Designing a minibinder for an ASCH domain-containing protein

Our target is an ASCH domain-containing protein from Desulfovibrionaceae.

Target sequence: MKKERPLFMTLKTEHYMPFRSGEKRYEIRPYGARWNEETCRIGRLASVSHGYQKKGRLIRVVTDFKKISGSLLMEADKVAVKAIWGAEALEKEYALTYC

Starting binder: HNAYYNYFVGSPEGMQKAHNAMEEMGQHKMDNGDEIAAELMDALSKTTDDKEKVRIMLEYAEKSPKLKEIMERVINQ

The predicted pose of the binder on its target:
């Protein structure tokens, strides 16, 4: 039986540094086949990478998972997803993975 | 550059999809030990320029049907 590998999460510097310091406790991804209750289940290891660099990768444990409508995101998160996906971003569902 | 390149670099949505695809390719490498995916991850680790990362991803997707499948699935999500 093959051992499950960590969930691979890549973060840009501005998101990685708060995650490394402990200020940031969750990451937002589109809810779907890659980011859901099974792939982000509590207890799974996560490899939190600074971009694609091999140095500074954090090994964390998933502690919580939430599926949330974009309309219910905190305002800063709404701004971020709208900048990427436009106004329709608030009609989508997101995976908040705590680790 | 080809049509995929212009799609990815032409908008914030396109670039985010490129990052999503690269991340999924990294997960595929981690899960399966795919050598082409490992070469891709190594090449991505050596650049900080997002457009160059897209160019590199497209190069490796042309060499690997699995990586191209991942890329195309992410485009259509």
């Amino acid at each position: 039986m093959k051992k499950e590998r960590p969930l691979f999460m890549t973060l840009k510097t501005e998101h990685y540094m708060p995650f490394r310091s402990g200020e940031k406790r969750y990451e937002i991804r589109p809810y779907g086949a890659r980011w859901n209750e099974e792939t982000c289940r509590i207890g799974r290891l996560a490899s939190v990478s600074h971009g694609y660099q091999k140095k500074g990768r954090l090994i964390r444990v998933v502690t919580d998972f939430k599926k949330i409508s974009g309309s219910l995101l905190m305002e800063a998160d709404k701004v971020a997803v709208k900048a990427i996906w436009g106004a329709e971003a608030l009609e989508k569902e997101y995976a908040l993975t705590y680790c | 550059h080809n049509a995929y390149y212009n799609y990815f670099v032409g908008s914030p949505e396109g670039m985010q999809k490129a990052h999503n695809a690269m991340e999924e390719m990294g997960q595929h490498k981690m899960d399966n030990g795919d050598e082409i995916a490992a070469e891709l991850m190594d090449a991505l680790s050596k650049t900080t320029d997002d457009k160059e990362k897209v160019r590199i991803m497209l190069e490796y997707a042309e060499k690997s049907p699995k990586l191209k499948e991942i890329m195309e699935r992410v485009i259509n999500q």

All the structures and binding effects here are computed predictions, not laboratory measurements.

We begin with Met15→Leu and Met30→Ile in the binder's second helix, and at first pass they seem to hurt predicted binding badly. Met15 makes no steady contact, but Met30 lies against the target's Arg5, Pro6 and Phe8. The variant cannot be placed reliably on the target. Perhaps branched isoleucine fits there less well than flexible methionine.

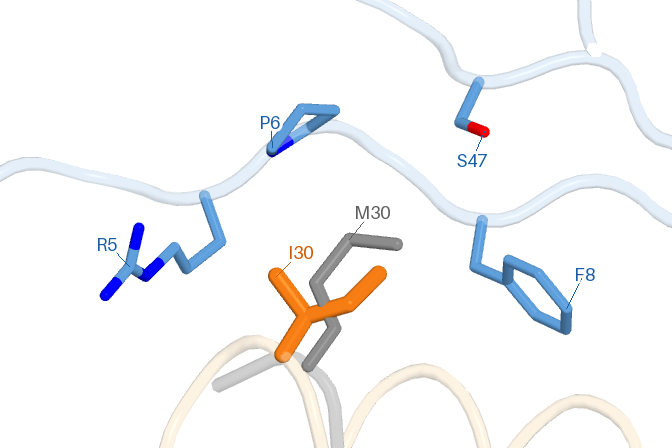
Met30→Ile (old side chain gray, new orange) overlaid on the earlier pose, with target Arg5, Pro6 and Phe8 in blue. These views use one predicted model apiece and draw its polar contacts as dashes; only those that persist from model to model count as bonds in the text.

With Met22→Gln and Gln27→Ser, also in helix 2, the modelled association deteriorates sharply. Met22 rests on the target's Tyr52, while Gln27 hydrogen-bonds to target Arg34 and the backbone of Pro6 and Phe8. No dependable pose emerges, and serine is probably too short to make those bonds.

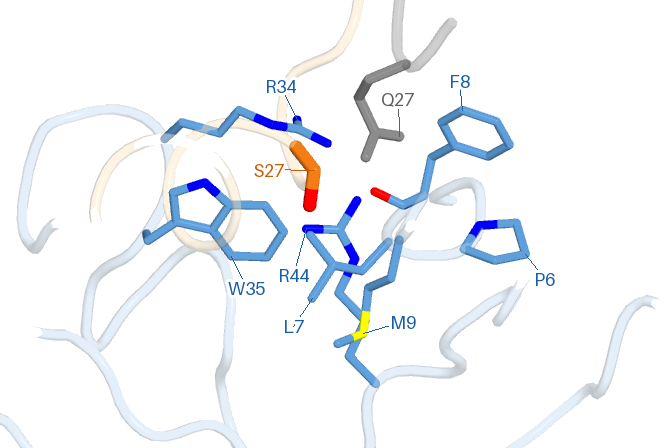
Gln27→Ser overlaid on the earlier pose, near target Pro6, Phe8 and Arg34.

After Pro12→Ile and Asp31→Glu, the binder is predicted to hold on far more loosely than the best design so far. In helix 2, Pro12 only grazes target Ala83 and Ile84, and Asp31 grazes target Lys2 and Arg5. Such light contacts don't explain why the pose becomes uncertain.

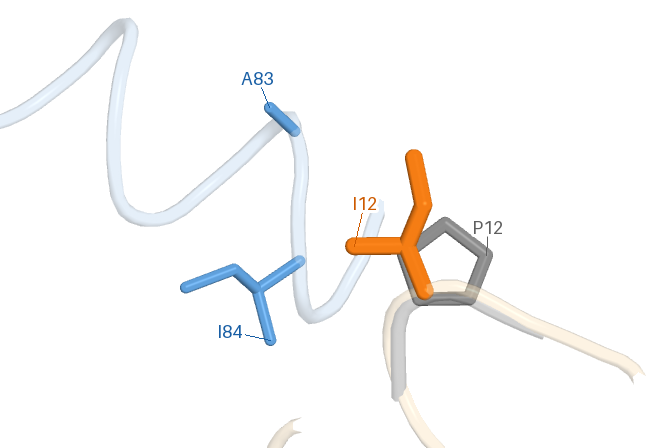
Pro12→Ile overlaid on the earlier pose, beside target Ala83 and Ile84.

Against the best design so far, Pro12→Val with Gln27→Met likely loses heavily on predicted binding. Again there is no trustworthy pose. Methionine has glutamine's reach but lacks the amide that bonds to the target's backbone, though removing the proline could matter too.

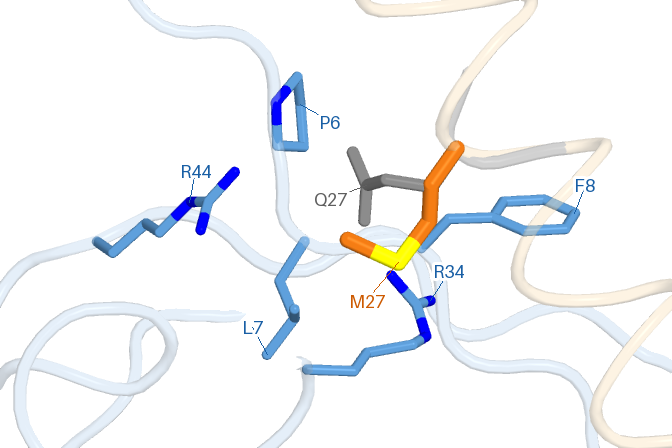
Gln27→Met overlaid on the earlier pose, near target Pro6, Phe8 and Arg34.

As a result of Glu24→Ala and Leu44→Lys, much predicted affinity is lost. Glu24, in helix 2, leans on target Arg34, and Leu44, in helix 3, on target Tyr52. The model finds no convincing arrangement. Taking an acid away from an arginine could be costly, as could putting a charge where leucine covered a ring.

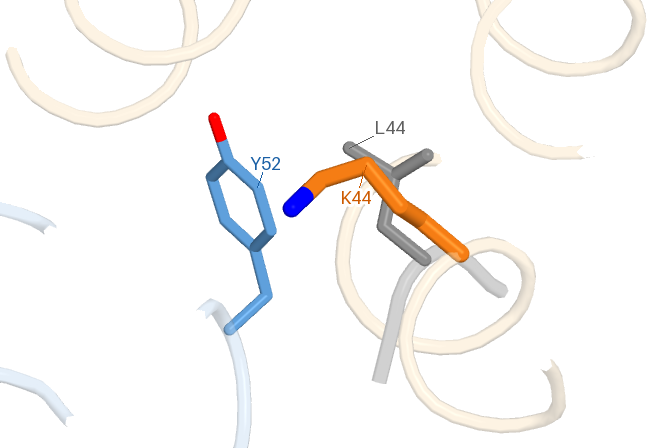
Leu44→Lys overlaid on the earlier pose, beside target Tyr52.

All told, the variant with Lys17→Tyr and Met30→Tyr is predicted to bind more weakly. Lys17, in helix 2, had touched target Trp85, and Met30 the patch around target Pro6. With the pose uncertain, we can only suspect that rigid rings adapt poorly where flexible chains sat.

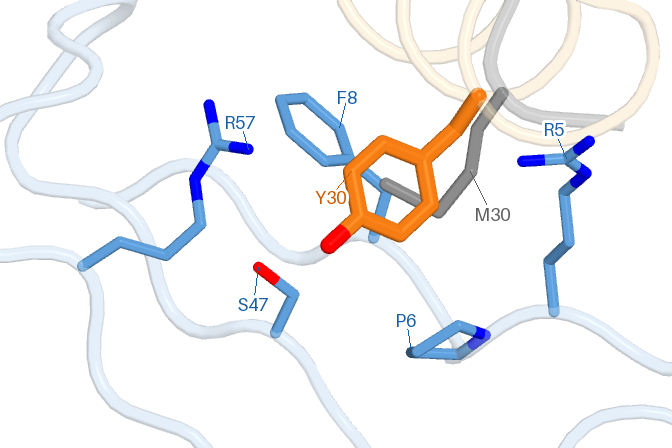
Met30→Tyr with target Arg5, Pro6 and Phe8.

A quick look at Gly26→Asp and Asp42→Glu suggests that they hurt predicted binding a great deal. Gly26, in helix 2, just brushes target Phe8, and Asp42, in helix 3, brushes target Lys54. No reliable pose remains, possibly because a carboxylate is unwelcome against the phenylalanine ring.

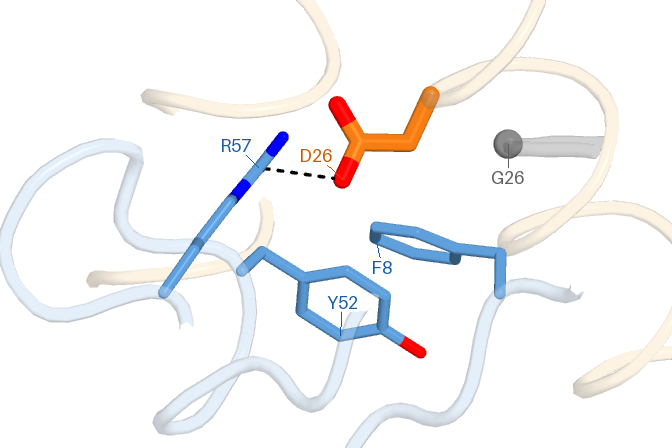
Gly26→Asp with target Phe8, Tyr52 and Arg57.

With Gln16→Glu and Gly26→Met, the modelled association improves, and we carry both forward. Glu16, in helix 2, sits against target Ile84 and Trp85 just as glutamine did. Met26 reaches target Phe8 and Tyr52, and the binder's Met41 also gains contact with Phe8, although its Glu23 loses a hydrogen bond to target Thr10. Extra hydrophobic packing may help, but this round cannot separate the two changes.

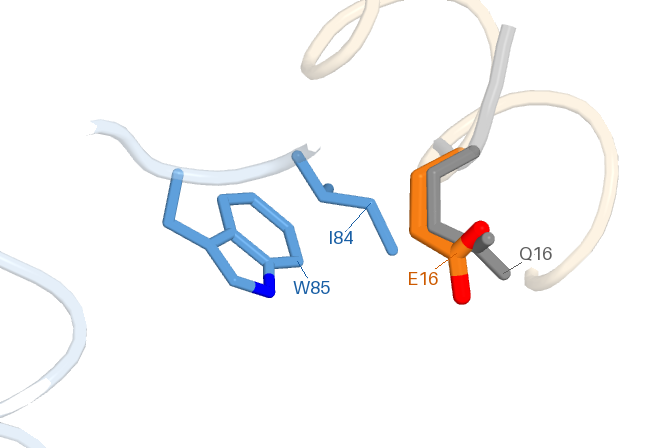
Gln16→Glu with target Ile84 and Trp85.

After Glu13→Asp and Glu23→Asp, both in helix 2, the predicted grip is much looser than that of the best design so far. Asp13 trades a backbone hydrogen bond with target Ile84 and contact with Trp85 for a salt bridge to Lys92. Asp23 keeps the salt bridge to target Arg29 and hydrogen-bonds to Thr10 and Tyr52, but loses the bond to Thr10's backbone and its packing on Phe8, Thr10 and Trp35. Charge alone is apparently not enough.

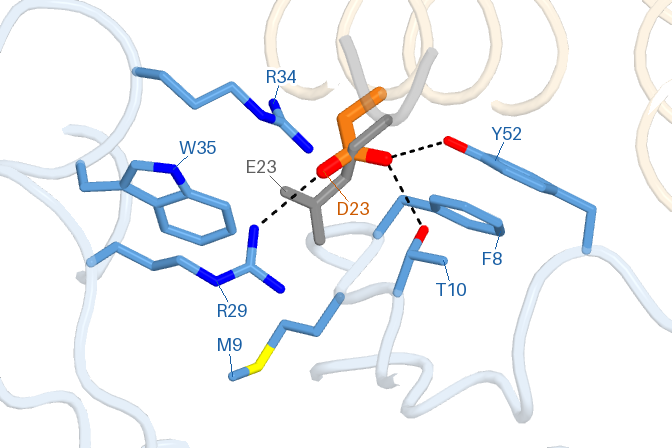
Glu23→Asp with target Phe8, Thr10, Arg29, Trp35 and Tyr52.

Set against the best design so far, Glu16→Ala with Lys17→Ile likely loses by a wide margin in predicted binding. The variant has no dependable pose. Lys17 makes no steady contact by now, so suspicion falls on alanine, which would leave target Ile84 and Trp85 less covered.

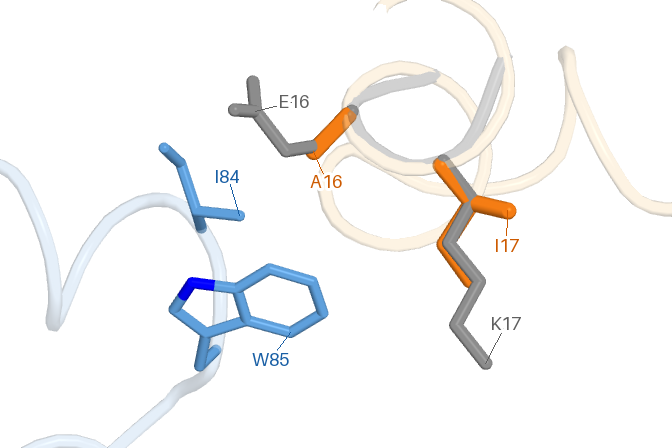
Glu16→Ala and Lys17→Ile overlaid on the earlier pose, near target Ile84 and Trp85.

As a result of Glu16→Trp and Asn20→Glu, predicted affinity is neither gained nor lost, and we keep neither. Trp16 still covers target Ile84 and Trp85 and extends to Arg29 and Pro30. One turn along the helix, Glu20 gives up asparagine's faint touch on target Pro30. Position 16 seems to accept bulk and to manage without a charge.

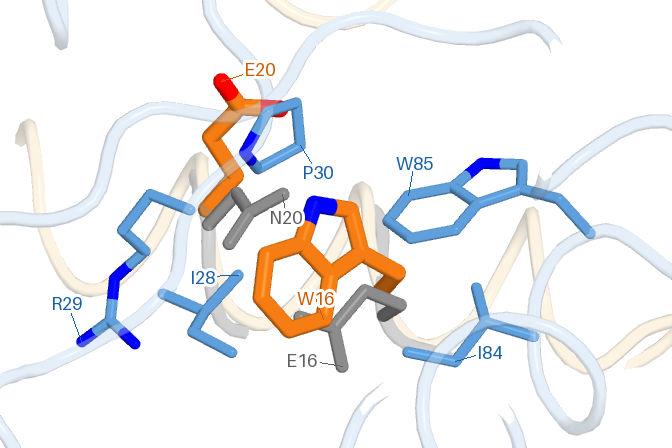
Glu16→Trp and Asn20→Glu with target Arg29, Pro30, Ile84 and Trp85.

All told, the Glu23→Arg and Gln77→Asn variant is computed to bind far more weakly. Gln77, at the binder's tail, hardly meets target Ala33, whereas Glu23 pairs with target Arg29. Reversing that charge plausibly turns attraction into repulsion, though there is no reliable pose to inspect.

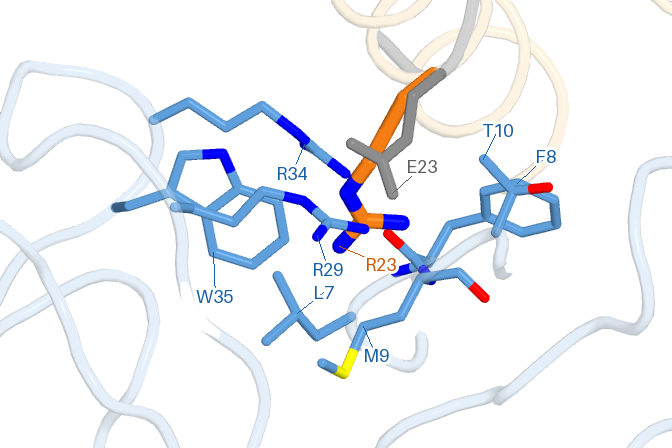
Glu23→Arg overlaid on the earlier pose, near target Thr10, Arg29 and Arg34.

At first pass, Glu13→Ala and Asp50→Gln seem neutral for predicted binding, and they are not kept. Ala13 preserves both the backbone bond to target Ile84 and the contact with Trp85. In helix 4, Gln50 loses only a slight touch on target Lys12. So position 13 probably depends more on backbone placement than on a long side chain.

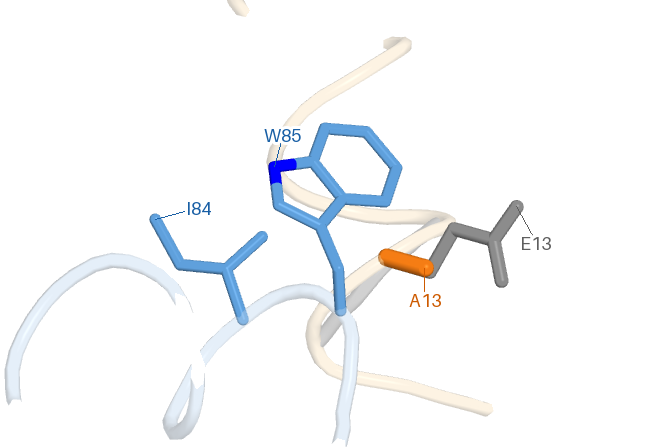
Glu13→Ala with target Ile84 and Trp85.

With Leu44→Val and Lys53→Gln, the computed association improves, giving us a new best design so far. The smaller Val44 still meets target Tyr52, and Gln53, in helix 4, now joins it where lysine had no steady contact. The binder's His19 also gains packing and a hydrogen bond with that tyrosine, while its Ser45 loses touch. The pair may let the helices settle more snugly around the ring.

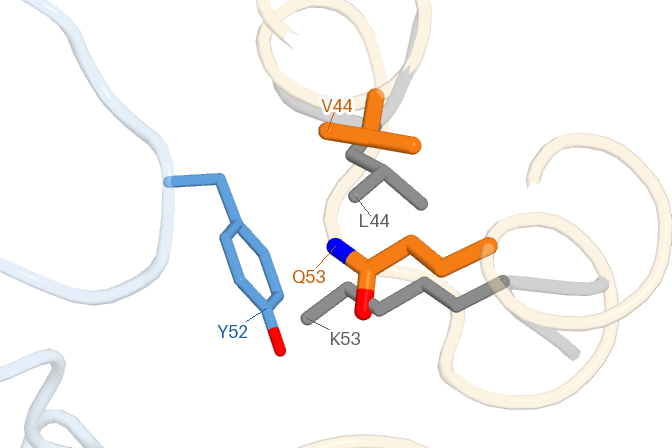
Leu44→Val and Lys53→Gln with target Tyr52.

After Met25→Phe and Gln27→Asp, the binder is expected to hold on far more loosely than the best design so far. Position 25, in helix 2, makes no steady contact either way. Asp27 forms a salt bridge with target Arg34 but loses the hydrogen bonds to the backbone of Pro6 and Phe8. Like serine and methionine, aspartate lacks the amide, which suggests that this group is what the site needs.

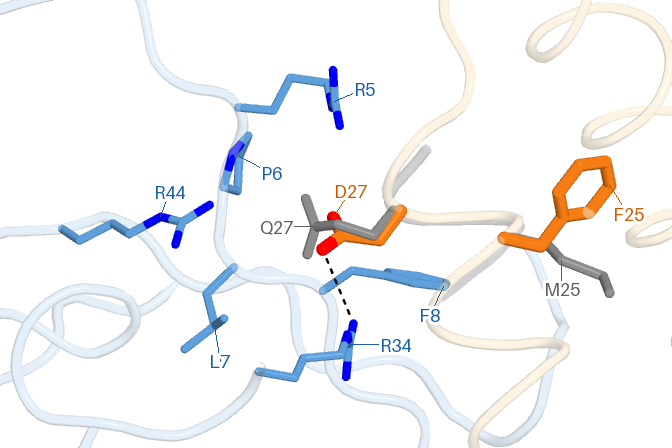
Gln27→Asp and Met25→Phe with target Pro6, Phe8 and Arg34.

Against the best design so far, Glu16→Ala with His19→Ala likely loses heavily on predicted binding. These helix 2 changes remove the side chains that met target Ile84, Trp85 and Tyr52, and the pose becomes uncertain. Alanine at 16 has now accompanied a large loss twice, though never on its own.

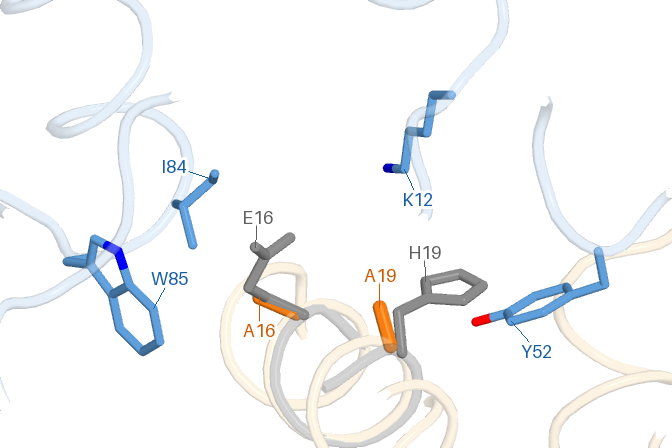
Glu16→Ala and His19→Ala overlaid on the earlier pose, near target Tyr52, Ile84 and Trp85.

As a result of His19→Arg and Met26→Gly, predicted affinity is gained, and both are carried forward. Histidine had packed against target Tyr52. Arg19 hydrogen-bonds to it through the binder's backbone and lies along target Lys12, despite the like charges of Lys12 and Arg29. Gly26 gives up methionine's packing, while the binder's Glu23 regains its lost bond to target Thr10. Contacts don't fully explain the gain, but Met26 is evidently dispensable here.

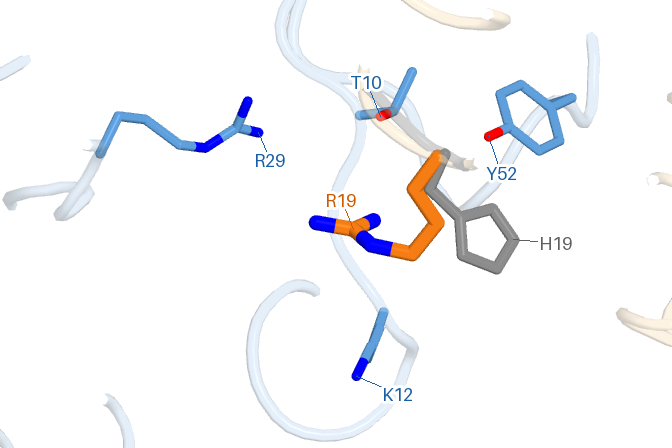
His19→Arg with target Thr10, Lys12, Arg29 and Tyr52.

All told, the Met15→Leu and His28→Glu variant is predicted to bind more weakly, so we set it aside. Neither helix 2 position has a steady target contact before or after, and the interface offers no explanation. Met15→Leu was also in the opening round, so we cannot pin that loss on position 30.

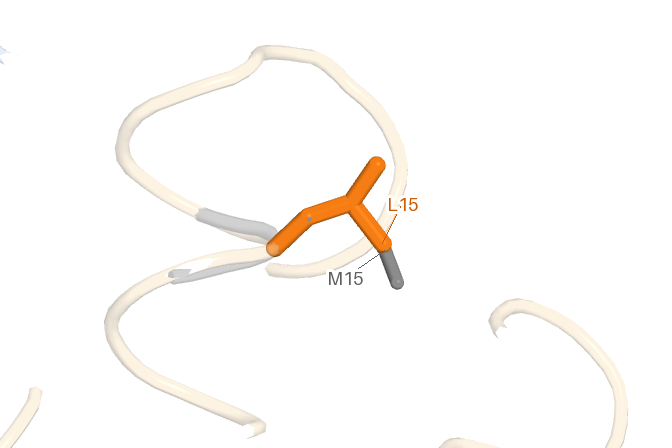
Met15→Leu, with no target residue close enough to draw.

The overall best design therefore carries Gln16→Glu, His19→Arg, Leu44→Val and Lys53→Gln, with position 26 back at glycine. It is predicted to bind far better than the starting design, with a confidently modelled interface.

Final binder: HNAYYNYFVGSPEGMEKARNAMEEMGQHKMDNGDEIAAELMDAVSKTTDDKEQVRIMLEYAEKSPKLKEIMERVINQ

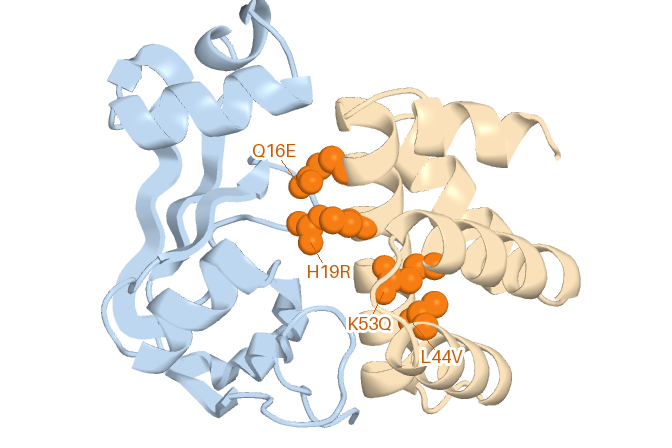
The final complex, with the target pale blue, the binder pale orange and side chains that differ from the start as orange spheres.

So what does this target want? Since the changes came in pairs, each preference is an inference. The predictions favor an interface carried by the binder's second helix. Glu23 supplies a long acid that bridges target Arg29 and Arg34 and hydrogen-bonds to Thr10. Gln27 offers an amide to the target's backbone at Pro6 and Phe8, with flexible Met30 packing alongside. Position 16 seems to need a substantial side chain over target Ile84 and Trp85, while position 13 can be small.

Around target Tyr52, the predictions favor uncharged side chains, namely the binder's Met22, Met41, Val44 and Gln53, with Arg19 bonding through its backbone. At the edge, the binder's Asp42 pairs with target Lys54.

They disfavor shortening or reversing the acid at 23, replacing the amide at 27, alanine at 16, aspartate at 26 and lysine at 44. They also advise caution with Pro12, Met15 and Met30, since every variant that altered one of them fared worse.